The target is DNA topoisomerase from Acidithiobacillus, possibly a single domain of the enzyme.

Target sequence: MGNLLIVESPKKASHIRHMLGDGWNVKATLGHIRDLPLTGEAAYIRPPDFAMRYEILDTKHKDIVSGLRAAASSADTVFIATDPDREGEGIAWHVCQVLKIKPGEAKRVSYQEVTESAIRKALAKPRPVNMRLVAAQEARRALDRMVGWEVSPILSRAIGAKASAGRVQSPALRLIVERERAIKSFK

Starting minibinder sequence: MIFELDVEYKGKEKEIYVDLSSLFERLEELMEKRGYISSDILKEFYEEKKEELKEAIQEQLKKF

Predicted structure:
Amino acid sequence: MGNLLIVESPKKASHIRHMLGDGWNVKATLGHIRDLPLTGEAAYIRPPDFAMRYEILDTKHKDIVSGLRAAASSADTVFIATDPDREGEGIAWHVCQVLKIKPGEAKRVSYQEVTESAIRKALAKPRPVNMRLVAAQEARRALDRMVGWEVSPILSRAIGAKASAGRVQSPALRLIVERERAIKSFK
Amino acid sequence: MIFELDVEYKGKEKEIYVDLSSLFERLEELMEKRGYISSDILKEFYEEKKEELKEAIQEQLKKF
């Protein structure tokens, strides 16, 4: 019995386990544990029903989820310490779903520094999962899949060519593209 | 959000970038204020914004 802390990465888990010591079990999600399907017709959010359906990503994450469930069932208290942004809140929500924890009853903690002082301070003041941030993160994911549905018909009509679409999340590339657009529109 | 489109045209592969960041930011902000998302909300957003979405993609394709 004791405390379970769930973090995103194994490296953070190992580091934090050493900081917190006895009475703490620290496990990692390895990023997202569920997502919309990656392939097939279910991968898209499209007319007429716009269905959103989350699945556990792969066999590795099924094993991670099994380990999280076992650790949670033997813990007195479960804390969720994913990164303090929309993405991390989404991961925390998916953890709640697989562990059957109501988001309003979750012990969500956030810290800016991976130091013992910052982490223990955060653990003293847990909060529920912020469903506003979760809604924003889900919206981003859903729109990505809706855009994917629309791209093929548009390309077929415009150029009659086969195409694929992918999201680019590199901050450096985004800054380069935004700067190019600003330069081109400066006339 | 920036979409990379890998297009094959005249036997060559090209990469086109479509910047939909403004549209994504607007949806994210709307849903954050609402605190809830559903298939019905997504359908309403799509119907309101589908022409804007199509135009944004088509505009980038003109650079092809």
């Amino acid at each position: 019995m004791g405390n379970l802390l769930i973090v995103e990465s194994p490296k953070k888990a190992s580091h934090i386990r050493h900081m917190l010591g006895d009475g703490w079990n620290v496990k990692a999600t390895l990023g997202h544990i569920r997502d919309l399907p990656l392939t097939g017709e279910a991968a898209y959010i499209r007319p007429p029903d716009f269905a959103m359906r989350y699945e556990i990503l792969d066999t590795k994450h099924k094993d991670i989820v099994s380990g999280l469930r076992a650790a949670a069932s033997s813990a007195d208290t479960v804390f969720i310490a994913t990164d303090p942004d929309r993405e991390g809140e989404g991961i925390a929500w998916h953890v709640c779903q697989v562990l059957k924890i109501k988001p309003g009853e979750a012990k969500r903690v956030s810290y800016q520094e991976v130091t013992e002082s910052a982490i223990r301070k955060a653990l003293a003041k847990p909060r529920p999962v912020n469903m506003r941030l979760v809604a924003a993160q889900e919206a981003r994911r859903a729109l990505d899949r809706m855009v994917g549905w629309e791209v093929s018909p548009i390309l077929s009509r415009a150029i009659g060519a086969k195409a694929s679409a992918g999201r680019v999340q590199s901050p450096a590339l985004r800054l380069i593209v935004e700067r190019e657009r600003a330069i081109k529109s400066f006339k | 959000m920036i979409f990379e489109l890998d297009v094959e045209y005249k036997g060559k592969e090209k990469e086109i970038y479509v910047d939909l960041s403004s549209l994504f930011e607007r949806l994210e902000e709307l849903m954050e204020k609402r605190g809830y998302i559903s298939s019905d909300i997504l359908k309403e957003f799509y119907e309101e914004k589908k022409e804007e979405l199509k135009e944004a993609i088509q505009e980038q394709l003109k650079k092809f």

All structures and outcomes below are computed predictions of the interface, and none has been tested by experiment.

## Variant 1: F24P

F24P scores below the starting design. Phe24, in the binder's first helix, rests against target Arg140, Leu143 and Asp144, whereas proline reaches only Leu143. Binder Leu5 gains a contact with target Leu155, but binder Leu23 loses target Leu143, and binder Glu8 loses its backbone hydrogen bond to target Lys162. The smaller side chain and proline's tendency to disturb helices probably both contribute. The starting design remains the running best.

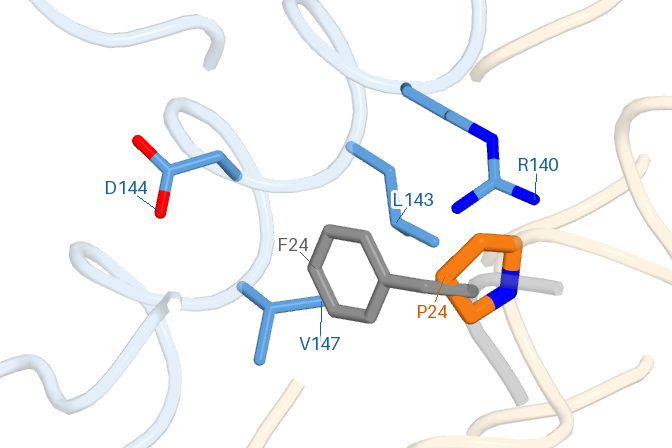
F24P beside target Arg140, Leu143, Asp144 and Val147, with the old side chain in gray, the new one in orange and target residues in blue. Each close-up shows one of several predicted models, with close polar atoms joined by dashes; the discussion ignores those that don't recur across predictions.

## Variant 2: M1Q

M1Q is predicted to be strongly deleterious and is discarded. The binder's N-terminal methionine lies against target Arg140 and Arg167, and with glutamine there the binder can no longer be placed reliably. A flexible, nonpolar side chain may suit the hydrocarbon portions of these arginines better than an amide does, although there are no dependable new contacts to confirm this.

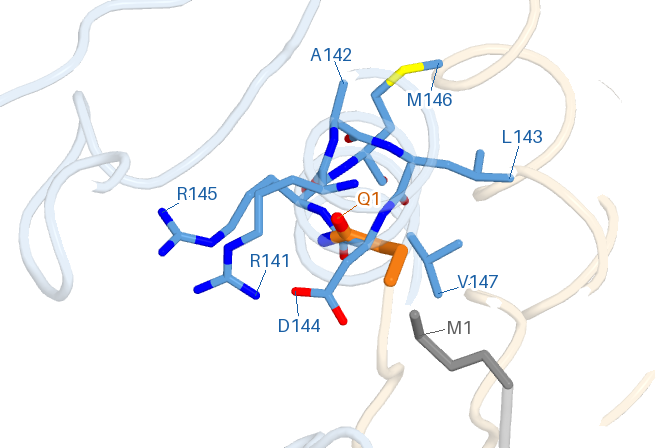
M1Q, superimposed on the earlier design's pose, near target residues Arg141 through Val147.

## Variant 3: L20Y

The L20Y variant scores below the running best, so leucine stays. Position 20 lies in the loop before the binder's first helix, and both leucine and tyrosine contact target Val147. The larger, more polar ring finds no additional partner and may fit this nonpolar spot less well, but the contacts alone do not explain the decline.

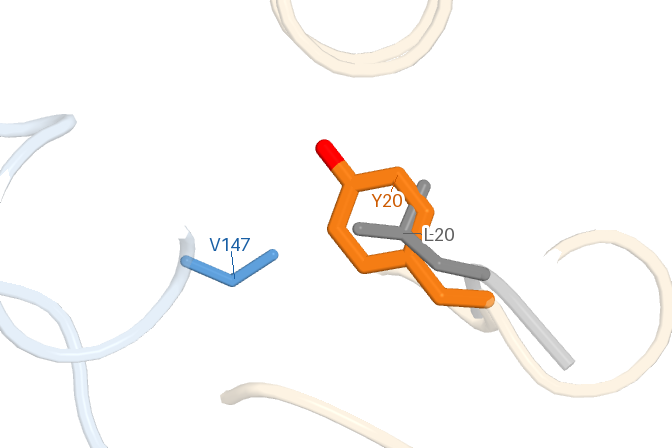
L20Y next to target Val147.

## Variant 4: V7A

V7A is predicted to be neutral. Val7, in the binder's first strand, only grazes target Ala161, Lys162 and Ala163, and alanine is similarly loose against target Leu155, Ile159 and Ala163. Elsewhere, binder Leu5 picks up target Leu155 and binder Leu61 picks up target Ala158. The valine side chain appears to contribute little at this stage, but removing it brings no advantage, and the running best is unchanged.

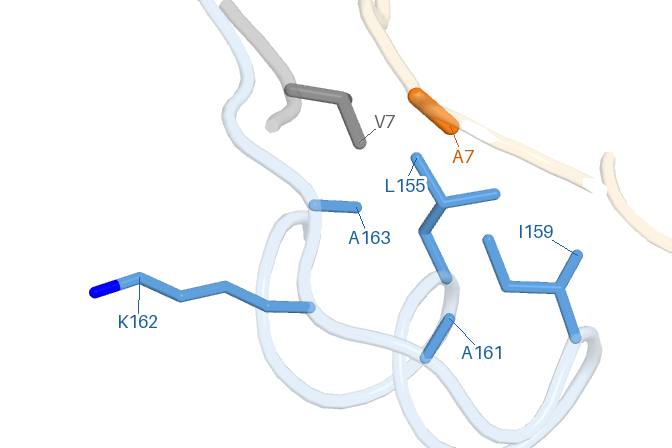
V7A among target Leu155, Ile159, Ala161, Lys162 and Ala163.

## Variant 5: E4K/E25D/I37S

Together, E4K/E25D/I37S are predicted to be severely damaging, and none is kept. In the running best, Glu4 of the first strand forms a backbone hydrogen bond with target Gly166, Glu25 of the first helix has no consistent partner, and Ile37, in the loop between the helices, sits against target Glu138 and Ala139. The variant has no trustworthy binding mode. Replacing isoleucine with a small polar residue could remove useful packing, and E4K reverses a charge, but their effects cannot be separated.

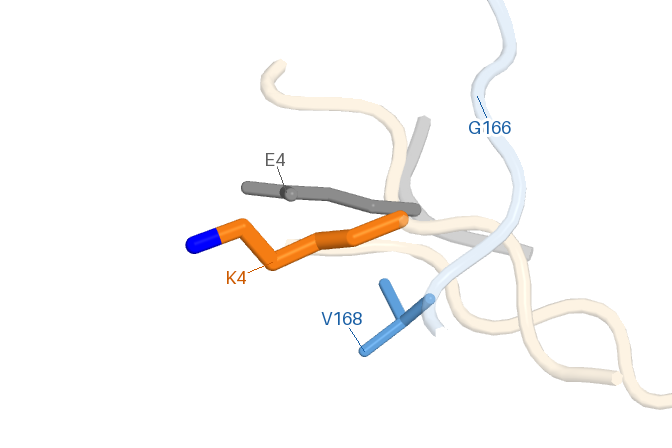
E4K, overlaid on the earlier design's pose, with target Gly166 and Val168.

## Variant 6: Y46F

Y46F is predicted to be deleterious and is not retained. Tyr46, in the binder's second helix, contacts target Pro47, Phe50, Met146 and Glu150 and hydrogen-bonds to Glu150. Phenylalanine still touches Met146 and Glu150 but loses the hydrogen bond along with Pro47 and Phe50. New contacts from binder Phe3 to target Gly166 and from binder Val7 to target Ile159 do not compensate. The hydroxyl may help position the ring between the target's loop and helix.

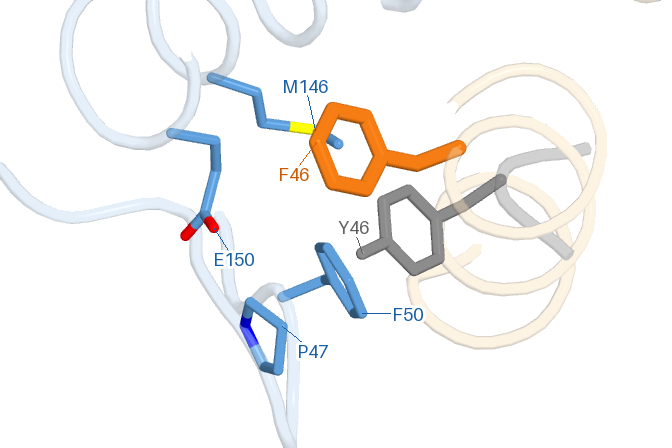
Y46F with target Pro47, Phe50, Met146 and Glu150.

## Variant 7: E4L/E32R/L42K

The combination E4L/E32R/L42K scores far below the running best and is set aside. Binder Glu4 pairs through its backbone with target Gly166. Glu32, in the first helix, forms a salt bridge with target Arg86, makes a backbone hydrogen bond to Arg132 and lies against Arg132 and Leu133. Leu42, in the second helix, contacts target Ala142 and Met146. After the changes, the binder's placement is uncertain. An arginine facing target arginines and a lysine on a nonpolar patch are both plausible liabilities, though neither is tested alone here.

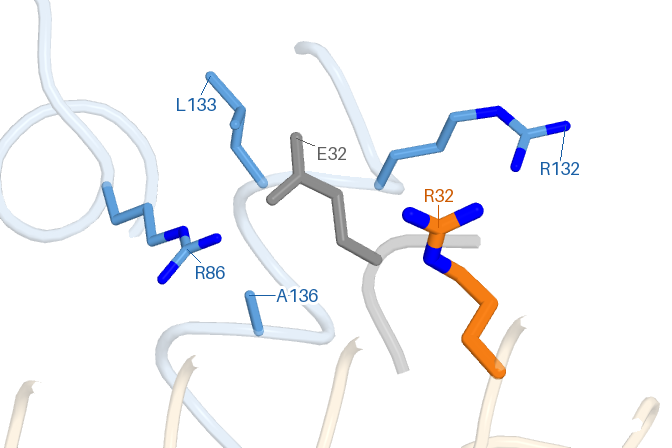
E32R, placed on the earlier design's pose, with target Arg86, Arg132, Leu133 and Ala136.

## Variant 8: Y9H

With Y9H, the design scores below the running best. Tyr9, in the binder's first strand, only brushes target Ile159, and histidine makes no consistent target contact. So slight a loss explains little, although the larger ring might also support the binder's own fold. Tyrosine is kept.

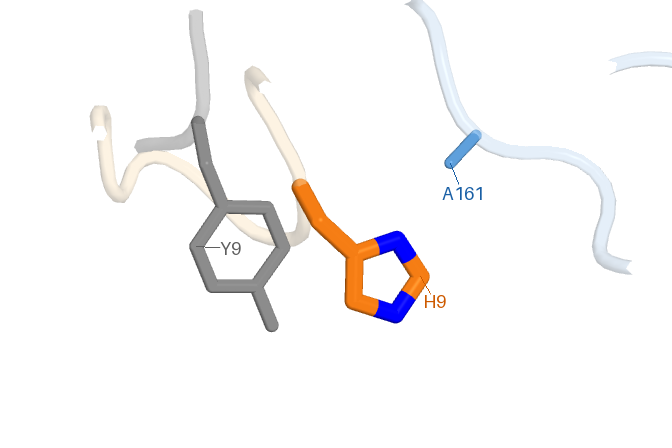
Y9H near target Ala161, with the old binder superimposed on the new pose.

## Variant 9: K62N

K62N is predicted to be beneficial and becomes the running best. Position 62 lies near the end of the binder's second helix, where neither lysine nor asparagine has a persistent target partner. The contacts therefore do not account for the gain, which could be an indirect effect of removing a positive charge or altering the helix end.

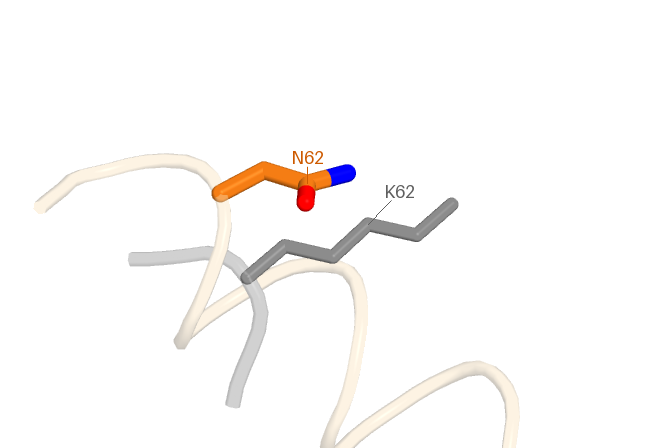
K62N, with no target residue close enough to be drawn.

## Variant 10: F3Y/E29D/R34K

F3Y/E29D/R34K scores above the running best, and all three changes are carried forward. In the binder's first strand, Tyr3 preserves the phenylalanine's contacts with target Val147 and Arg167 and adds a hydrogen bond to Asp144. In the first helix, Asp29 forms a salt bridge with target Arg86, which Glu29 only skims. Lys34, like the arginine it replaces, is in marginal contact with target Arg132. The new polar interactions are plausible sources of the gain, but no single change can be credited.

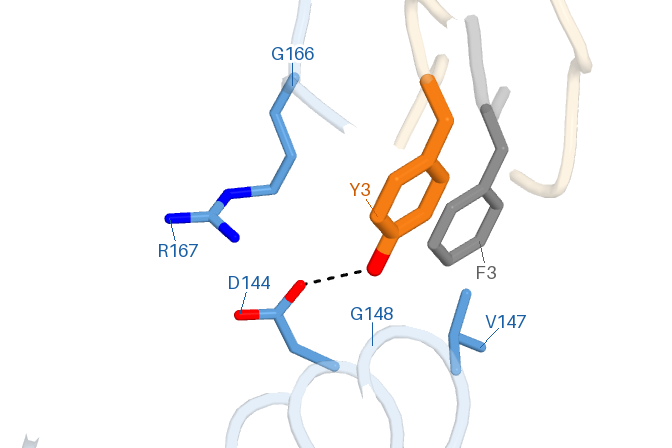
F3Y with target Asp144, Val147, Gly148, Gly166 and Arg167.

## Variant 11: E32Y

On its own, E32Y is predicted to be highly damaging and is rejected. Binder Glu32 pairs with target Arg86 and also engages Arg132 and Leu133, while the tyrosine variant settles into no reliable position. A bulky, neutral ring cannot form the salt bridge and may crowd the site. This single change suggests that the basic patch favors glutamate, in keeping with variant 7.

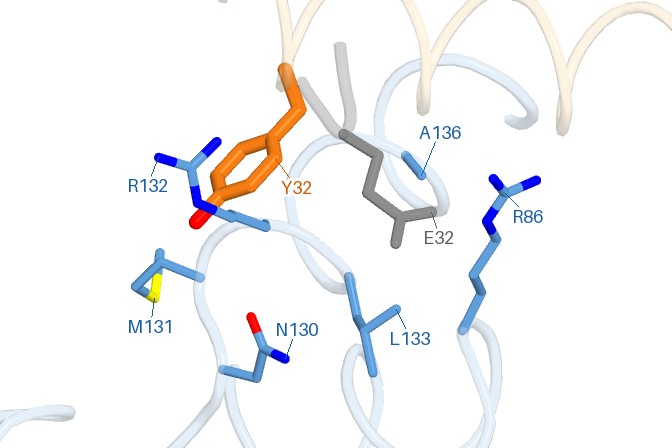
E32Y, overlaid on the earlier design's pose, with target Arg86, Arg132, Leu133 and Ala136 among the residues drawn.

## Variant 12: Y9Q/L27I/E32D

Y9Q/L27I/E32D scores far below the running best, which stands. Before the changes, binder Tyr9 rests on target Ala161, Leu27 of the first helix lies against target Ala139 and Leu143, and Glu32 forms its salt bridge with target Arg86. The variant yields no dependable complex. Aspartate keeps the charge but shortens the reach, β-branched isoleucine is less suited to a helix than leucine, and glutamine removes an aromatic ring. Any of these could contribute, so the need for glutamate's length remains unproven.

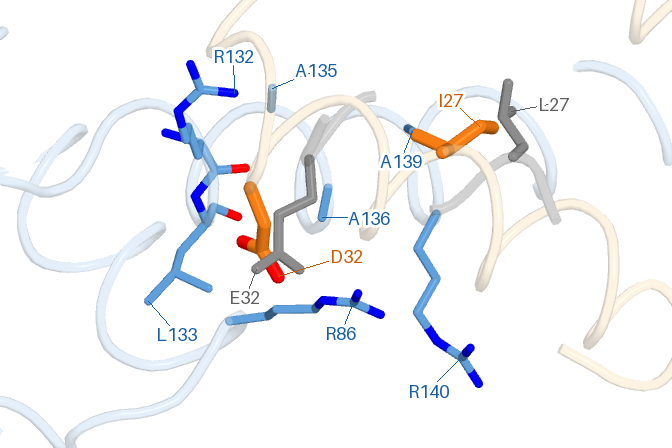
E32D and L27I, superimposed on the earlier design's pose, with nearby target residues including Arg86, Arg132, Leu133 and Ala139.

## Variant 13: L42D

The single change L42D is predicted to be strongly deleterious and is dropped. In the running best, binder Leu42 contacts target Phe50. Aspartate has no stable target partner, and the binder adopts a different pose. A short, charged side chain is probably a poor substitute for leucine's nonpolar surface, an interpretation that also fits the lysine in variant 7.

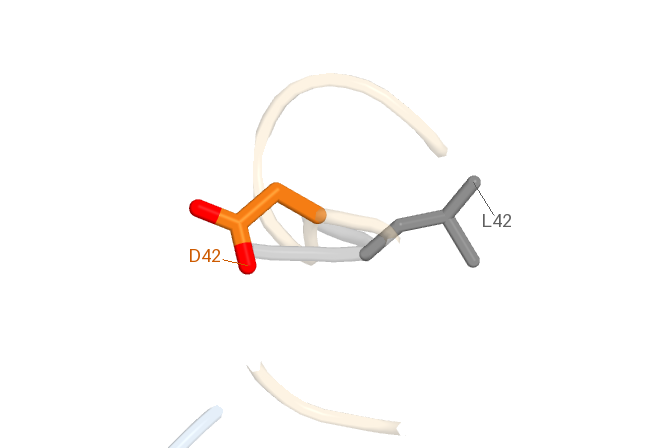
L42D, with the old binder overlaid on the new pose and no target residue near enough to be drawn.

## Variant 14: L53R

L53R scores far below the running best, and leucine is retained. Leu53, in the binder's second helix, sits against target Ile154, whereas arginine only grazes target Val147. Binder Tyr46 trades target Pro47 and Phe50 for Leu143, and binder Ile57 loses target Ile159. A new hydrogen bond from binder Tyr3 to the backbone of target Asp144 does not offset this. Introducing a charge beside this nonpolar surface seems to disturb packing along the second helix.

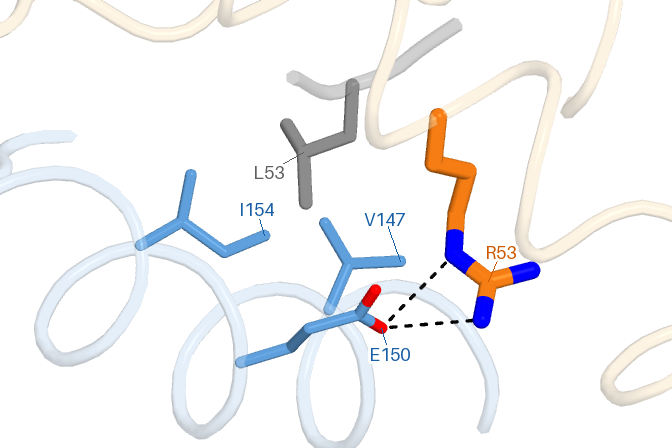
L53R with target Val147, Glu150 and Ile154.

## Variant 15: E25D/L42A/K43V

The changes E25D/L42A/K43V are predicted to be very damaging and are not adopted. Binder Glu25 lightly touches target Arg174, while Leu42 and Lys43 of the second helix both lie against target Phe50. The variant cannot be positioned with confidence. Shortening both neighbors of Phe50 may strip away needed packing, consistent with the other Leu42 replacements. However, E25D also appears in variant 5 and is never tested alone, so it cannot be excluded as a cause.

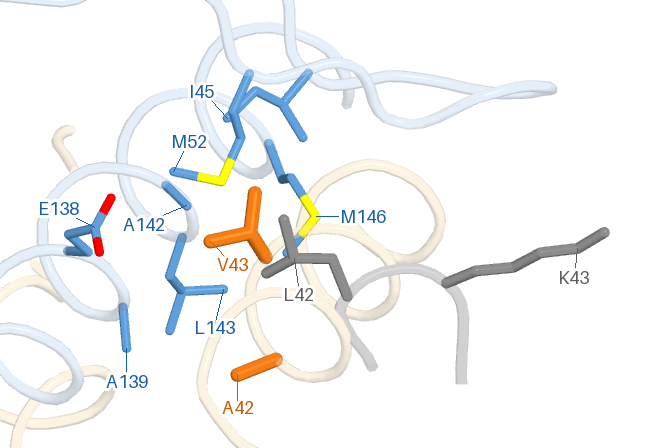
L42A and K43V, placed on the earlier design's pose, with target residues including Ala139, Ala142, Leu143 and Met146.

## Variant 16: S39A

S39A is predicted to be advantageous and becomes the running best. Ser39, near the start of the binder's second helix, makes glancing contact with target Asp49 and Phe50, and alanine does the same while also approaching Pro48. These light contacts explain little, but alanine's greater helix propensity and nonpolar methyl group may both help.

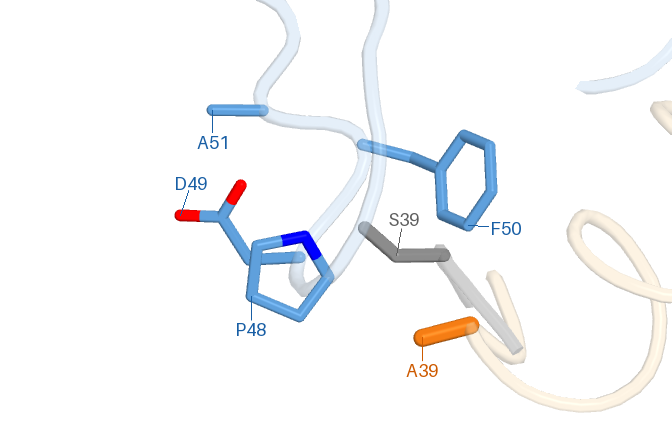
S39A beside target Pro48, Asp49, Phe50 and Ala51.

## The resulting design

Variant 16 is the best overall, carrying F3Y/E29D/R34K/S39A/K62N. It scores far above the starting design, and its interface is predicted with confidence.

Final sequence: MIYELDVEYKGKEKEIYVDLSSLFERLEDLMEKKGYISADILKEFYEEKKEELKEAIQEQLNKF

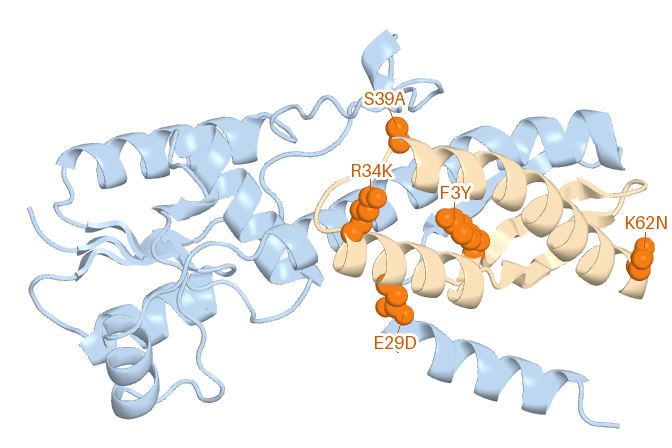
The final complex, with the target in pale blue, the binder in pale orange and side chains that differ from the start as orange spheres.

## What the predictions favor

The predictions favor nonpolar side chains along the target's helical surface from Ala135 to Ile159. Binder Leu20, Phe24 and Leu53 each outscore the replacement tried, while Leu5, Leu23, Leu27, Met31, Ile37 and Ile57 supply further packing but are not tested individually. Beside target Phe50, the preferred binder residues are leucine at 42, alanine at 39 and tyrosine rather than phenylalanine at 46.

The target's basic patch of Arg86, Arg132 and Arg140 is matched by binder Glu28, Asp29 and Glu32, with the clearest evidence for Glu32. The binder's first strand pairs through the backbones of Asp6 and Glu8 with target Ser164 and Lys162. Along this segment, the predictions favor keeping Met1 and Tyr9, tolerate alanine at 7, and accommodate a tyrosine at 3 that hydrogen-bonds to target Asp144.

Binder changes to avoid, on these predictions, are charged residues at 42 or 53, proline at 24, tyrosine at 20, glutamine at 1 and loss of the glutamate at 32.